Mutating an antibody Fv against the LTD domain of IFD-1

The starting design is an antibody Fv modelled on the LTD domain of the Caenorhabditis elegans intermediate filament protein IFD-1. Every structure and change in binding described here is computed, and none has been checked by measurement.

Target sequence: NTQQFRSYGKGDVKIIEHKDESIVIENSNSYKSKDLSNWKINHYVNGALTGTFILPVATHIHPHEKISIHSLKSPNLMDDIVATQIYSFDFSKNTKTVLLDDVDDEVGWYAHVSYSH

Starting design: VH: QVQLVESGGGVVRPGRSLRLSCAASGFTYRVPGSNWVRQAPGKGLEWVAYILSDDNRKYYRDSVKGRFTISRDDSKNTLYLQMNSLRTEDTAVYYCARYVSSVSAGRDEASEEVVWGLGTTVTVSS VL: DIVMTQSPLSLSVTPGEPASISCRSSQSDDDDDGTLVLDWYLQKPGHSPQLLIYLISNRASGVPDRFSGSGSGTEYTLKISRVEAEDVGVYYCMQEFDGQQTFGQGTKLEIK

The two are predicted to dock like this:
């Protein structure tokens, strides 16, 4: 079983990493904050949408900041952002997690692909 | 209520060291970054050091580079400033200031603010 | 190196009258994606600074709506529509750039 991670982003705010039941979003801008109000995260497993999380109003990501967003399945003992409408970031299958802005334009994505052989 | 309390200030001779602490009490928040800011008697605010919370990148004003080190201990929710080779021009009240972000109980609205401590006084004199 | 220049450095205002404080940054950016980290703080006599405005125009929690922030490019303004006695203190702008945090010199506001 061969695994491959791929990603795409067209601005300073990108999904840079998937961890156990979380994703990490980074703002690579060195001096500007980005307003993520009502941005969305869509999670797909084997091409099927499994959940959509809407970021809270007035969520800002500061210069160089990384924000961890956890699935509902992950027991979050810290006060991080929890994507209450995404049960699991299931990386055991072919998955894609898409970041959308507040008018549903795609900002970027992060994907995991498993090969047979 | 978020509160920040600095400690570790005092009166020392030039060339000596002090370690300042800034303890956060009574909260769990996302903290994008934390600062030390100083104010000499009768003067304005002067930034000293900044640390990003998630990857510990550190930034310093030029006049303290190599002498001061900012650090965090997340298990104690405490910010530190190690000040070595102190000079008379380092005399000031030292404040910690943290960006704080939180999300409402329904997870539908966030809020941001910058919380300041009460300050701790450092006097460097012969 | 960013230099933040405030003007005026001192002002005396009759209660109920407006006040305006400007902050000029030596560095400008014309990228429309995102908001410059430019904040305004008030330090009342004998107190720690407190946040008034963050990211140019957002009022911090508990700050009265008579305070407003605006600006773009190199020029940023804090306005107080009607000054009250409790507004006395020193006002600072602050900008973050590449990890550096730079304060203006401060503007002392007094009541006439």
């Amino acid at each position: 079983n061969t695994q491959q991670f791929r990603s795409y982003g067209k601005g300073d705010v990108k999904i840079i990493e998937h961890k156990d039941e979380s994703i990490v979003i980074e703002n690579s801008n060195s001096y500007k904050s980005k307003d993520l109000s009502n941005w969305k995260i869509n999670h797909y497993v084997n091409g099927a949408l499994t959940g959509t999380f809407i970021l809270p109003v007035a969520t800002h990501i500061h210069p160089h900041e990384k924000i961890s967003i956890h699935s509902l399945k992950s027991p979050n003992l810290m006060d991080d952002i929890v994507a209450t409408q995404i049960y699991s970031f299931d990386f055991s299958k072919n998955t894609k997690t898409v970041l959308l802005d507040d008018v549903d334009d795609e900002v970027g994505w992060y994907a995991h692909v498993s090969y047979s052989h | 209520q978020v509160q920040l309390v600095e400690s570790g200030g005092g009166v020392v001779r030039p060339g000596r060291s002090l370690r300042l602490s800034c303890a956060a009490s009574g909260f769990t928040y996302r903290v994008p970054g934390s600062n030390w800011v100083r104010q000499a008697p009768g003067k304005g605010l002067e930034w000293v050091a900044y640390i990003l919370s998630d990857d510990n990148r550190k930034y310093y004003r030029d006049s303290v580079k190599g002498r001061f080190t900012i650090s965090r201990d997340d298990s104690k929710n405490t910010l530190y400033l190690q000040m070595n080779s102190l000079r008379t021009e380092d005399t000031a009240v030292y404040y910690c200031a943290r960006y704080v972000s939180s999300v409402s109980a329904g997870r539908d609205e966030a809020s941001e603010e910058v919380v300041w401590g009460l300050g701790t006084t450092v006097t460097v004199s012969s | 190196d960013i230099v933040m220049t405030q003007s005026p450095l001192s002002l005396s205002v009759t209660p109920g009258e407006p006040a305006s404080i400007s902050c000029r940054s030596s560095q400008s950016d014309d990228d429309d994606d995102g908001t410059l980290v430019l904040d305004w703080y008030l330090q009342k006599p004998g107190h720690s600074p407190q946040l008034l405005i963050y990211l140019i125009s957002n009022r911090a929690s508990g700050v009265p709506d008579r305070f407003s922030g605006s600006g773009s490019g190199t020029e940023y303004t804090l306005k107080i529509s009607r000054v009250e006695a409790e507004d006395v203190g020193v006002y600072y702008c602050m900008q973050e750039f590449d990890g550096q945090q730079t304060f203006g010199q401060g503007t002392k506001l007094e009541i006439k």

Numbering is sequential along each chain. Binder residues are marked heavy or light, and all others are the target's.

The Fv sits mostly on loops. Its light chain covers target Ser30 to Lys34, CDR-H3 meets Val57, His60 and His62, and CDR-H1 and CDR-H2 reach the strand from His64 to Ile67. Each variant is made from and compared with the reference, the best design so far.

1. Q: Heavy Pro32 rests on target His62 and Glu65, heavy Ser101 has no steady contact, and heavy Arg107 grazes Pro56. Does changing them to Leu, Arg and Gly, respectively, strengthen, weaken or preserve binding?
A: It greatly strengthens predicted binding, and this becomes the reference. Heavy Leu32 keeps the same partners, while heavy Arg101 hydrogen-bonds to the His60 backbone, forms a salt bridge with Glu65 and lies against Ile67. A better nonpolar fit or charge pairing could contribute, but neither is isolated.

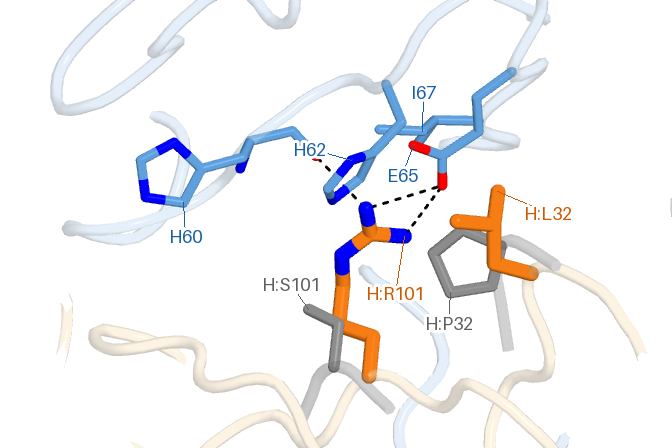
Heavy Ser101 to Arg and Pro32 to Leu, old side chains gray and new orange, with target His60, His62, Glu65 and Ile67 in blue. Each close-up shows one of several predicted models, with close polar atoms joined by dashes; only those that persist from model to model count as bonds in the text.

2. Q: Heavy Asp54 touches Lys66 and hydrogen-bonds to its backbone, while heavy Glu113 lacks a steady partner. Do heavy Asp54 to Ser and Glu113 to Asp compromise binding?
A: They don't; they slightly strengthen it in the model, and both are kept. Heavy Ser54 holds the same contacts, suggesting that these need no negative charge. Elsewhere, heavy Leu52 meets His64.

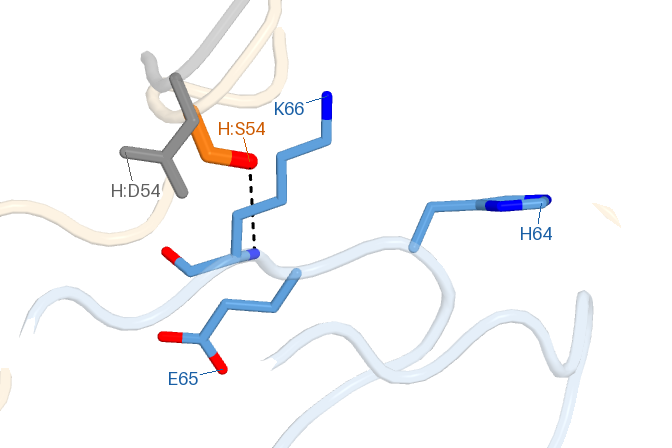
Heavy Asp54 to Ser, with target His64, Glu65 and Lys66.

3. Q: Heavy Arg30 contacts Asp79 and Asp80, heavy Ala110 pairs backbones with Val57, and light Leu36 touches Tyr31 and Lys32. What happens if they become Ser, Gly and Ile?
A: Predicted binding decreases, so the reference stands. Heavy Ser30 hydrogen-bonds to Asp80, heavy Gly110 keeps the backbone bond, and light Ile36 loses Tyr31. Removing a positive charge beside two aspartates may be part of the cost.

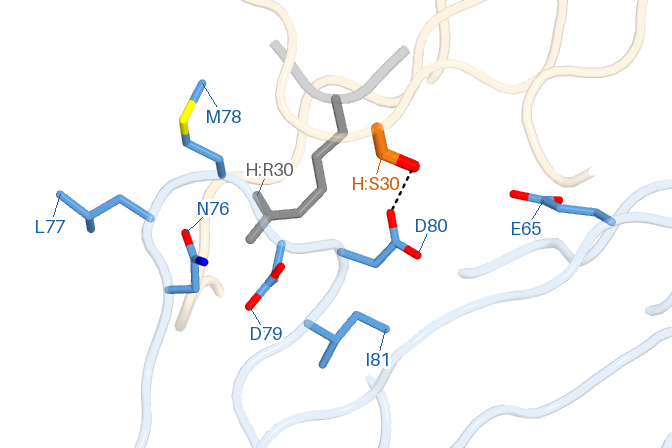
Heavy Arg30 to Ser, with target Glu65 and Asn76 through Ile81.

4. Q: Heavy Tyr99 touches His62, heavy Asp108 pairs backbones with Val57, and light Phe97 touches Tyr31. Is changing them to Arg, Arg and Tyr likely to hurt?
A: No, it is predicted to help slightly, and all three carry forward. Those contacts persist, and heavy Arg108 adds hydrogen bonds to Asn38 and the Ile54 backbone, probably through its longer reach. Heavy Arg30 also gains a salt bridge with Glu65.

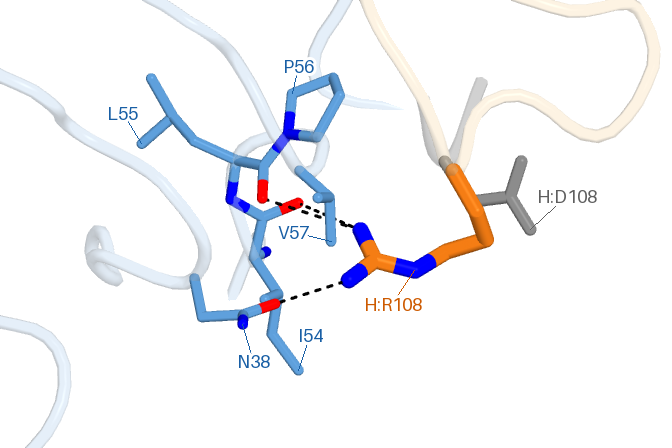
Heavy Asp108 to Arg, with target Asn38 and Ile54 through Val57.

5. Q: Heavy Ser54 bonds to the Lys66 backbone, and light Tyr97 leans on Tyr31. What is your best estimate for heavy Ser54 to Asp with light Tyr97 to Phe?
A: Binding is preserved, by this estimate, and the reference stays. Heavy Asp54 only grazes Lys66, and light Phe97 still meets Tyr31. Gains elsewhere, including a salt bridge from light Asp31 to Lys32, may compensate.

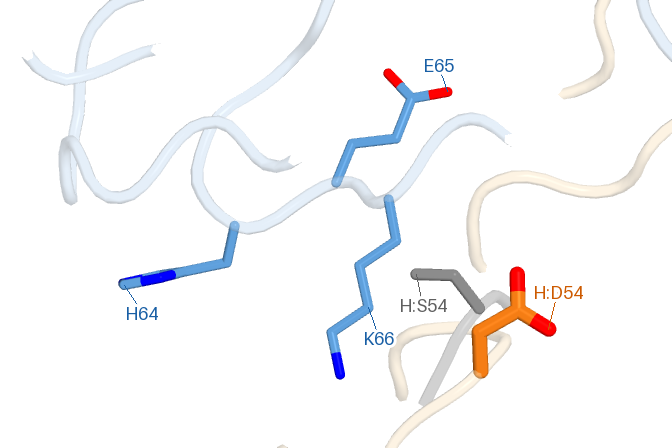
Heavy Ser54 to Asp, with target His64, Glu65 and Lys66.

6. Q: Heavy Gly107 grazes Pro56, heavy Arg108 bonds to Asn38, Ile54 and Val57, and light Tyr97 touches Tyr31. Does changing them to Arg, Ile and Phe compromise binding?
A: Yes, modelled binding is compromised, and the variant is dropped. Heavy Arg107 pairs backbones with Asp80, while heavy Ile108 leaves Val57 for Ile67, Asp80 and Ile81. This shift of CDR-H3 may explain the loss.

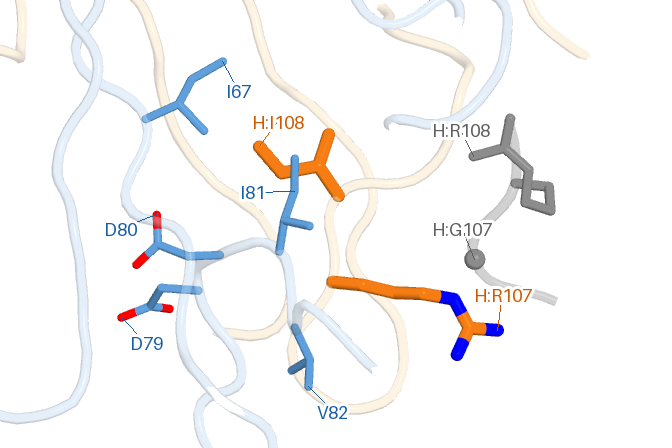
Heavy Arg108 to Ile and Gly107 to Arg, the old binder overlaid on the new pose, with target Ile67 and Asp79 through Val82.

7. Q: Heavy Ser54 bonds to Lys66, light Gly34 skims Lys32 and Ser33, and light Glu96 skims Tyr31 and Pro63. What happens if they become Glu, Ser and Trp?
A: Computed binding decreases, and none is kept. Light Ser34 meets Lys32, and light Trp96 covers Tyr31 and Pro63 and bonds to the Ser30 backbone. However, heavy Glu54 loses the hydrogen bond, and heavy Leu32 and heavy Arg99 leave His62, which may outweigh the added packing.

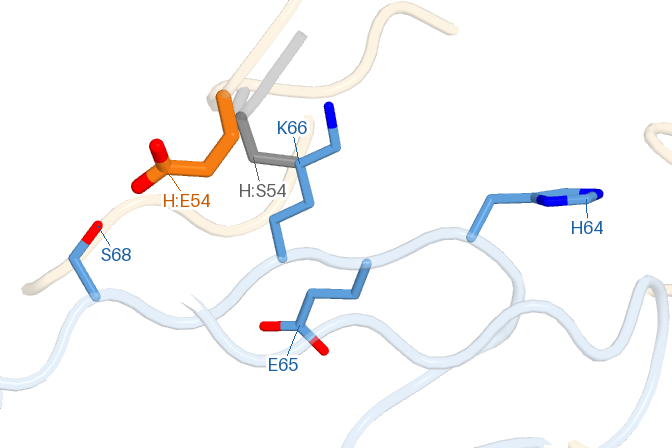
Heavy Ser54 to Glu, with target His64, Glu65, Lys66 and Ser68.

8. Q: Heavy Ala110 pairs backbones with Val57 and touches Thr59, while light Asp31 bonds through its backbone to Lys32. Are heavy Ala110 to Asp and light Asp31 to Glu likely to hurt?
A: Yes, the predicted loss is large, and both are discarded. Heavy Asp110 keeps Val57 and hydrogen-bonds to Thr59, but light Glu31 has no steady contact. Stripping water from a carboxylate where alanine sat could be costly, though either mutation may be responsible.

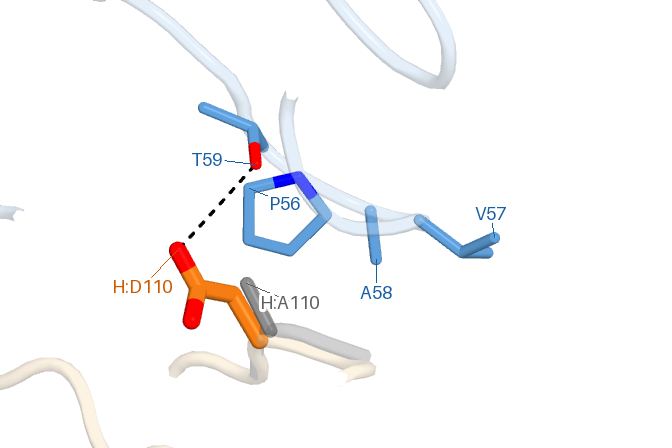
Heavy Ala110 to Asp, with target Pro56 through Thr59.

9. Q: Heavy Ser54 holds Lys66, heavy Arg101 engages His60, Glu65, Ile67 and Asp80, and light Tyr97 touches Tyr31. Would changing them to Tyr, Ser and Phe strengthen, weaken or preserve binding?
A: Preserve it, by this estimate, leaving the reference unchanged. Heavy Ser101 loses those contacts, while light Phe97 keeps Tyr31. Heavy Tyr54 hydrogen-bonds to Glu17 and Lys19 and lies against Val24 and Lys66, possibly offsetting any loss.

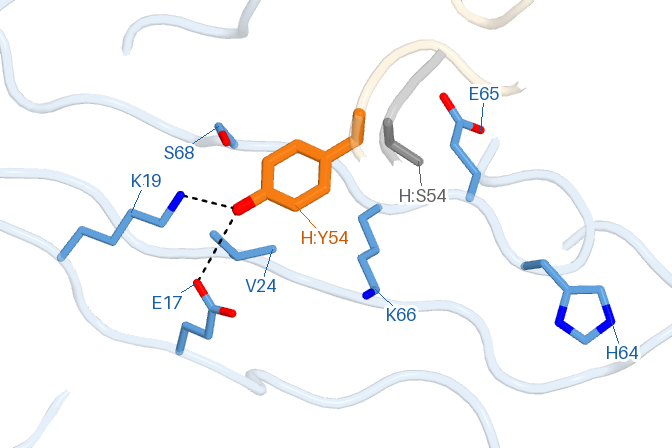
Heavy Ser54 to Tyr, with target Glu17, Lys19, Val24 and Lys66.

10. Q: Neither heavy Ser53 nor light Gln101 steadily touches the target. Do heavy Ser53 to Tyr and light Gln101 to His compromise binding?
A: No, predicted binding is slightly stronger, and this becomes the reference. Neither new residue makes steady contact. Light Asp29 gains a hydrogen bond to Tyr31, but the contacts offer no direct explanation.

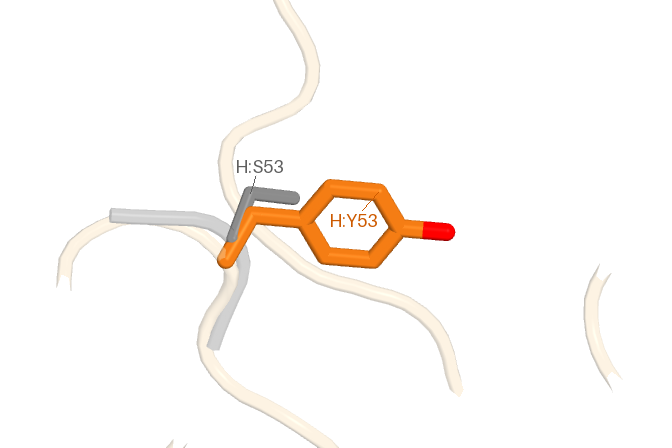
Heavy Ser53 to Tyr, with no target residue close enough to draw.

11. Q: Heavy Arg108 now only pairs backbones with Val57, and heavy Ser111 has no steady partner. What happens with heavy Arg108 to Glu and Ser111 to Asp?
A: Modelled binding stays put, as does the reference. Heavy Glu108 keeps the bond, and heavy Asp111 finds no partner. The charge reversal is probably tolerated because the contact uses the main chain.

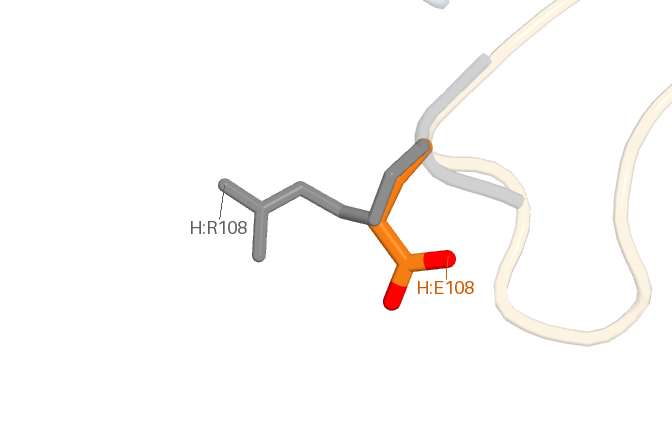
Heavy Arg108 to Glu, with no target residue close enough to draw.

12. Q: Heavy Tyr29 grazes Asp79, heavy Asp55 touches Lys66, and light Leu36 touches Tyr31 and Lys32. Would changing them to Arg, Thr and Ile hurt?
A: No, the predicted interaction stays about the same, and none is adopted. Heavy Arg29 has no steady contact, heavy Thr55 keeps Lys66, and light Ile36 again loses Tyr31, so that particular contact seems dispensable.

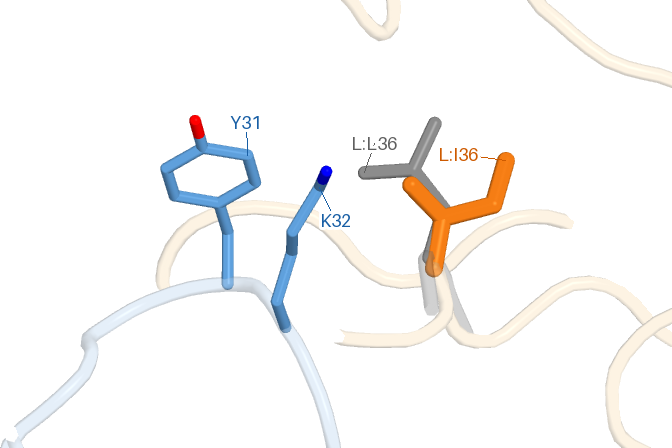
Light Leu36 to Ile, with target Tyr31 and Lys32.

13. Q: Heavy Glu109 skims Pro56 and Val57, light Val37 touches Pro63, and light Asp98 bonds to Ser30 by backbone and side chain. What is your estimate if they become Trp, Trp and Ile?
A: Binding weakens greatly, by this estimate, and the reference stands. Heavy Trp109 meets Thr59, Ile67 and Ile81, light Trp37 meets His62 and Pro63, and light Ile98 trades the side-chain hydrogen bond for packing. The bulk may disturb the fit, since heavy Leu32 leaves His62 and heavy Ser54 leaves Lys66.

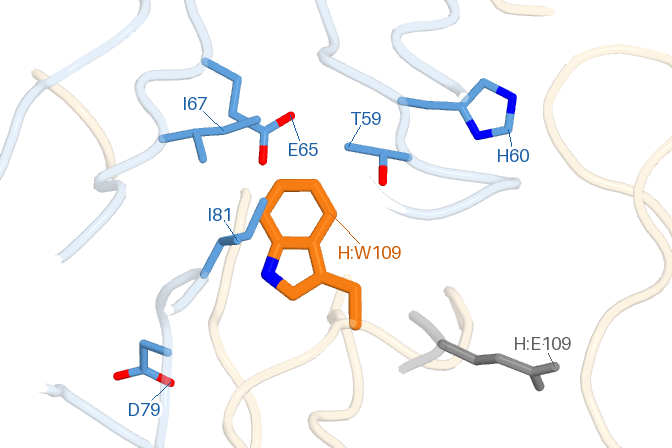
Heavy Glu109 to Trp, the old binder overlaid on the new pose, with target Thr59, Ile67 and Ile81.

14. Q: Heavy Arg101 bonds to the His60 backbone and pairs with Glu65, while light Thr35 bonds through its backbone to Ser33. Does changing both to Ser compromise binding?
A: No, computed binding is intact, though neither is kept. Light Ser35 retains the backbone bonds. Heavy Ser101 makes no steady contact, suggesting that the arginine matters less than its contacts imply.

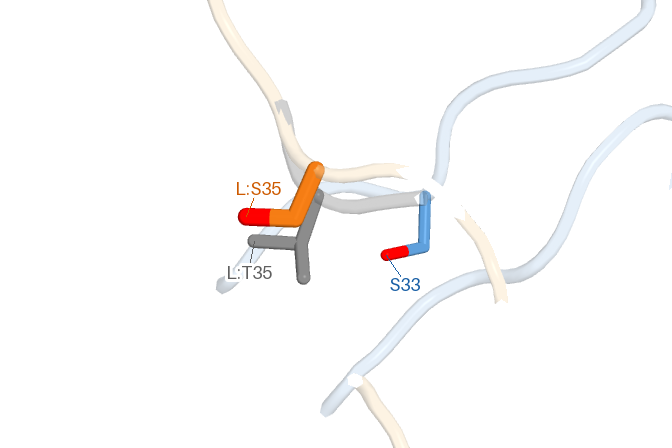
Light Thr35 to Ser, with target Ser33.

15. Q: Heavy Gly107 brushes Pro56, and light Tyr97 rests on Tyr31. What happens with heavy Gly107 to Arg and light Tyr97 to Phe?
A: Predicted binding stays put, and the reference remains. Heavy Arg107 has no steady partner, and light Phe97 keeps Tyr31. Both mutations were in variant 6, which points to heavy Ile108 as the likely problem there.

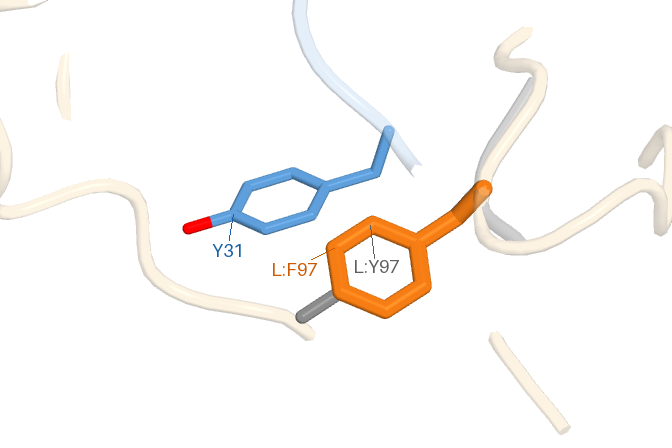
Light Tyr97 to Phe, with target Tyr31.

16. Q: Heavy Arg57 lies against His64, and heavy Ala110 holds target Val57 and Thr59. Are heavy Arg57 to Tyr and Ala110 to Ser likely to hurt?
A: No, the interaction is expected to stay about the same, and neither carries forward. Heavy Tyr57 loses His64, apparently at little cost. Heavy Ser110 keeps both contacts, probably because it is small and uncharged.

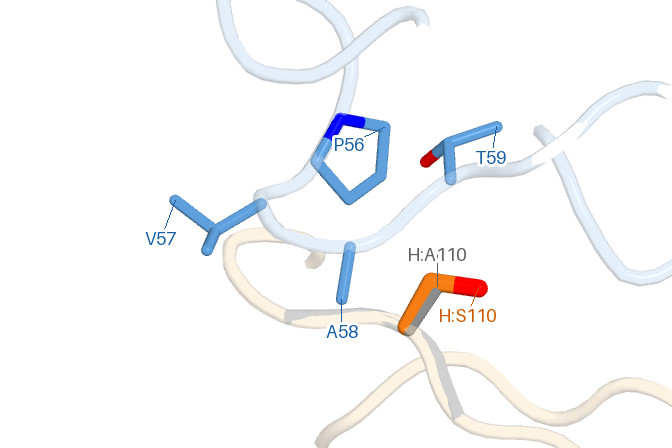
Heavy Ala110 to Ser, with target Pro56 through Thr59.

17. Q: Heavy Arg30 engages Lys66, Asp79 and Asp80, and heavy Arg101 engages His60 and Glu65. Do heavy Arg30 to Asn and Arg101 to Gln strengthen, weaken or preserve binding?
A: They weaken it, by this estimate, and are dropped. Heavy Asn30 keeps only Asp79, and heavy Gln101 only the bond to the His60 backbone. Losing the salt bridges to both Asp80 and Glu65 is a plausible cause.

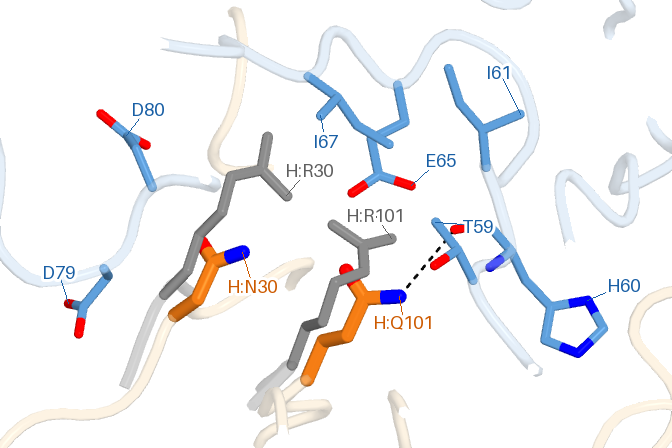
Heavy Arg101 to Gln and Arg30 to Asn, with target His60, Glu65, Asp79 and Asp80.

The best design is variant 10, which includes the mutations of variants 1, 2 and 4. It is predicted to bind far better than the start, with a confidently modelled interface.

Final design: VH: QVQLVESGGGVVRPGRSLRLSCAASGFTYRVLGSNWVRQAPGKGLEWVAYILYSDNRKYYRDSVKGRFTISRDDSKNTLYLQMNSLRTEDTAVYYCARRVRSVSAGGREASEDVVWGLGTTVTVSS VL: DIVMTQSPLSLSVTPGEPASISCRSSQSDDDDDGTLVLDWYLQKPGHSPQLLIYLISNRASGVPDRFSGSGSGTEYTLKISRVEAEDVGVYYCMQEYDGQHTFGQGTKLEIK

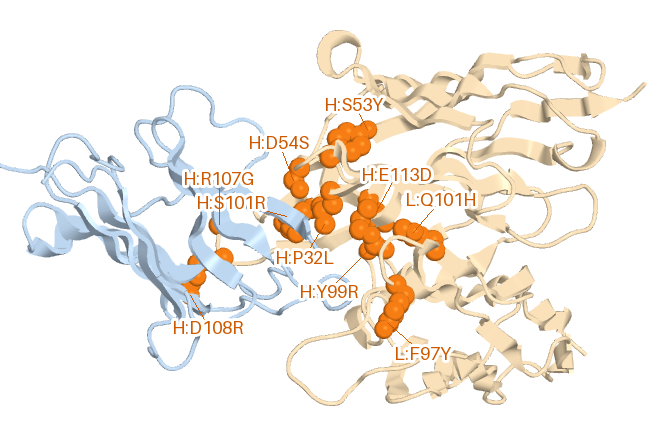
The final complex, target pale blue and binder pale orange, with side chains that differ from the start as orange spheres.

The predictions favor positive charge facing target Glu65, Asp79 and Asp80. Both variants replacing heavy Arg30 fare worse, though each carries other mutations, whereas heavy Arg101 can give way to Ser while heavy Arg30 remains. Heavy Leu32 against His62 and Glu65 also looks worth keeping, although its share of the largest gain is never isolated.

They also favor preserving the backbone bonds from heavy 108 and 110 to target Val57, with Arg or Glu at the first and Ala or Ser at the second. Heavy 54 suits Ser beside Lys66 and tolerates Asp or Tyr. On the target's Ser30 to Lys34 loop, the favored design has light Asp98 at Ser30, light Asp33 at Lys34, and an aromatic ring at light 97 against Tyr31, where Phe serves about as well as Tyr.

The predictions argue against Ile at heavy 108, heavy Asp110 combined with light Glu31, and the combinations placing Trp at heavy 109, light 37 or light 96. Those tryptophans make new contacts, but existing ones with target His62 and Lys66 are lost.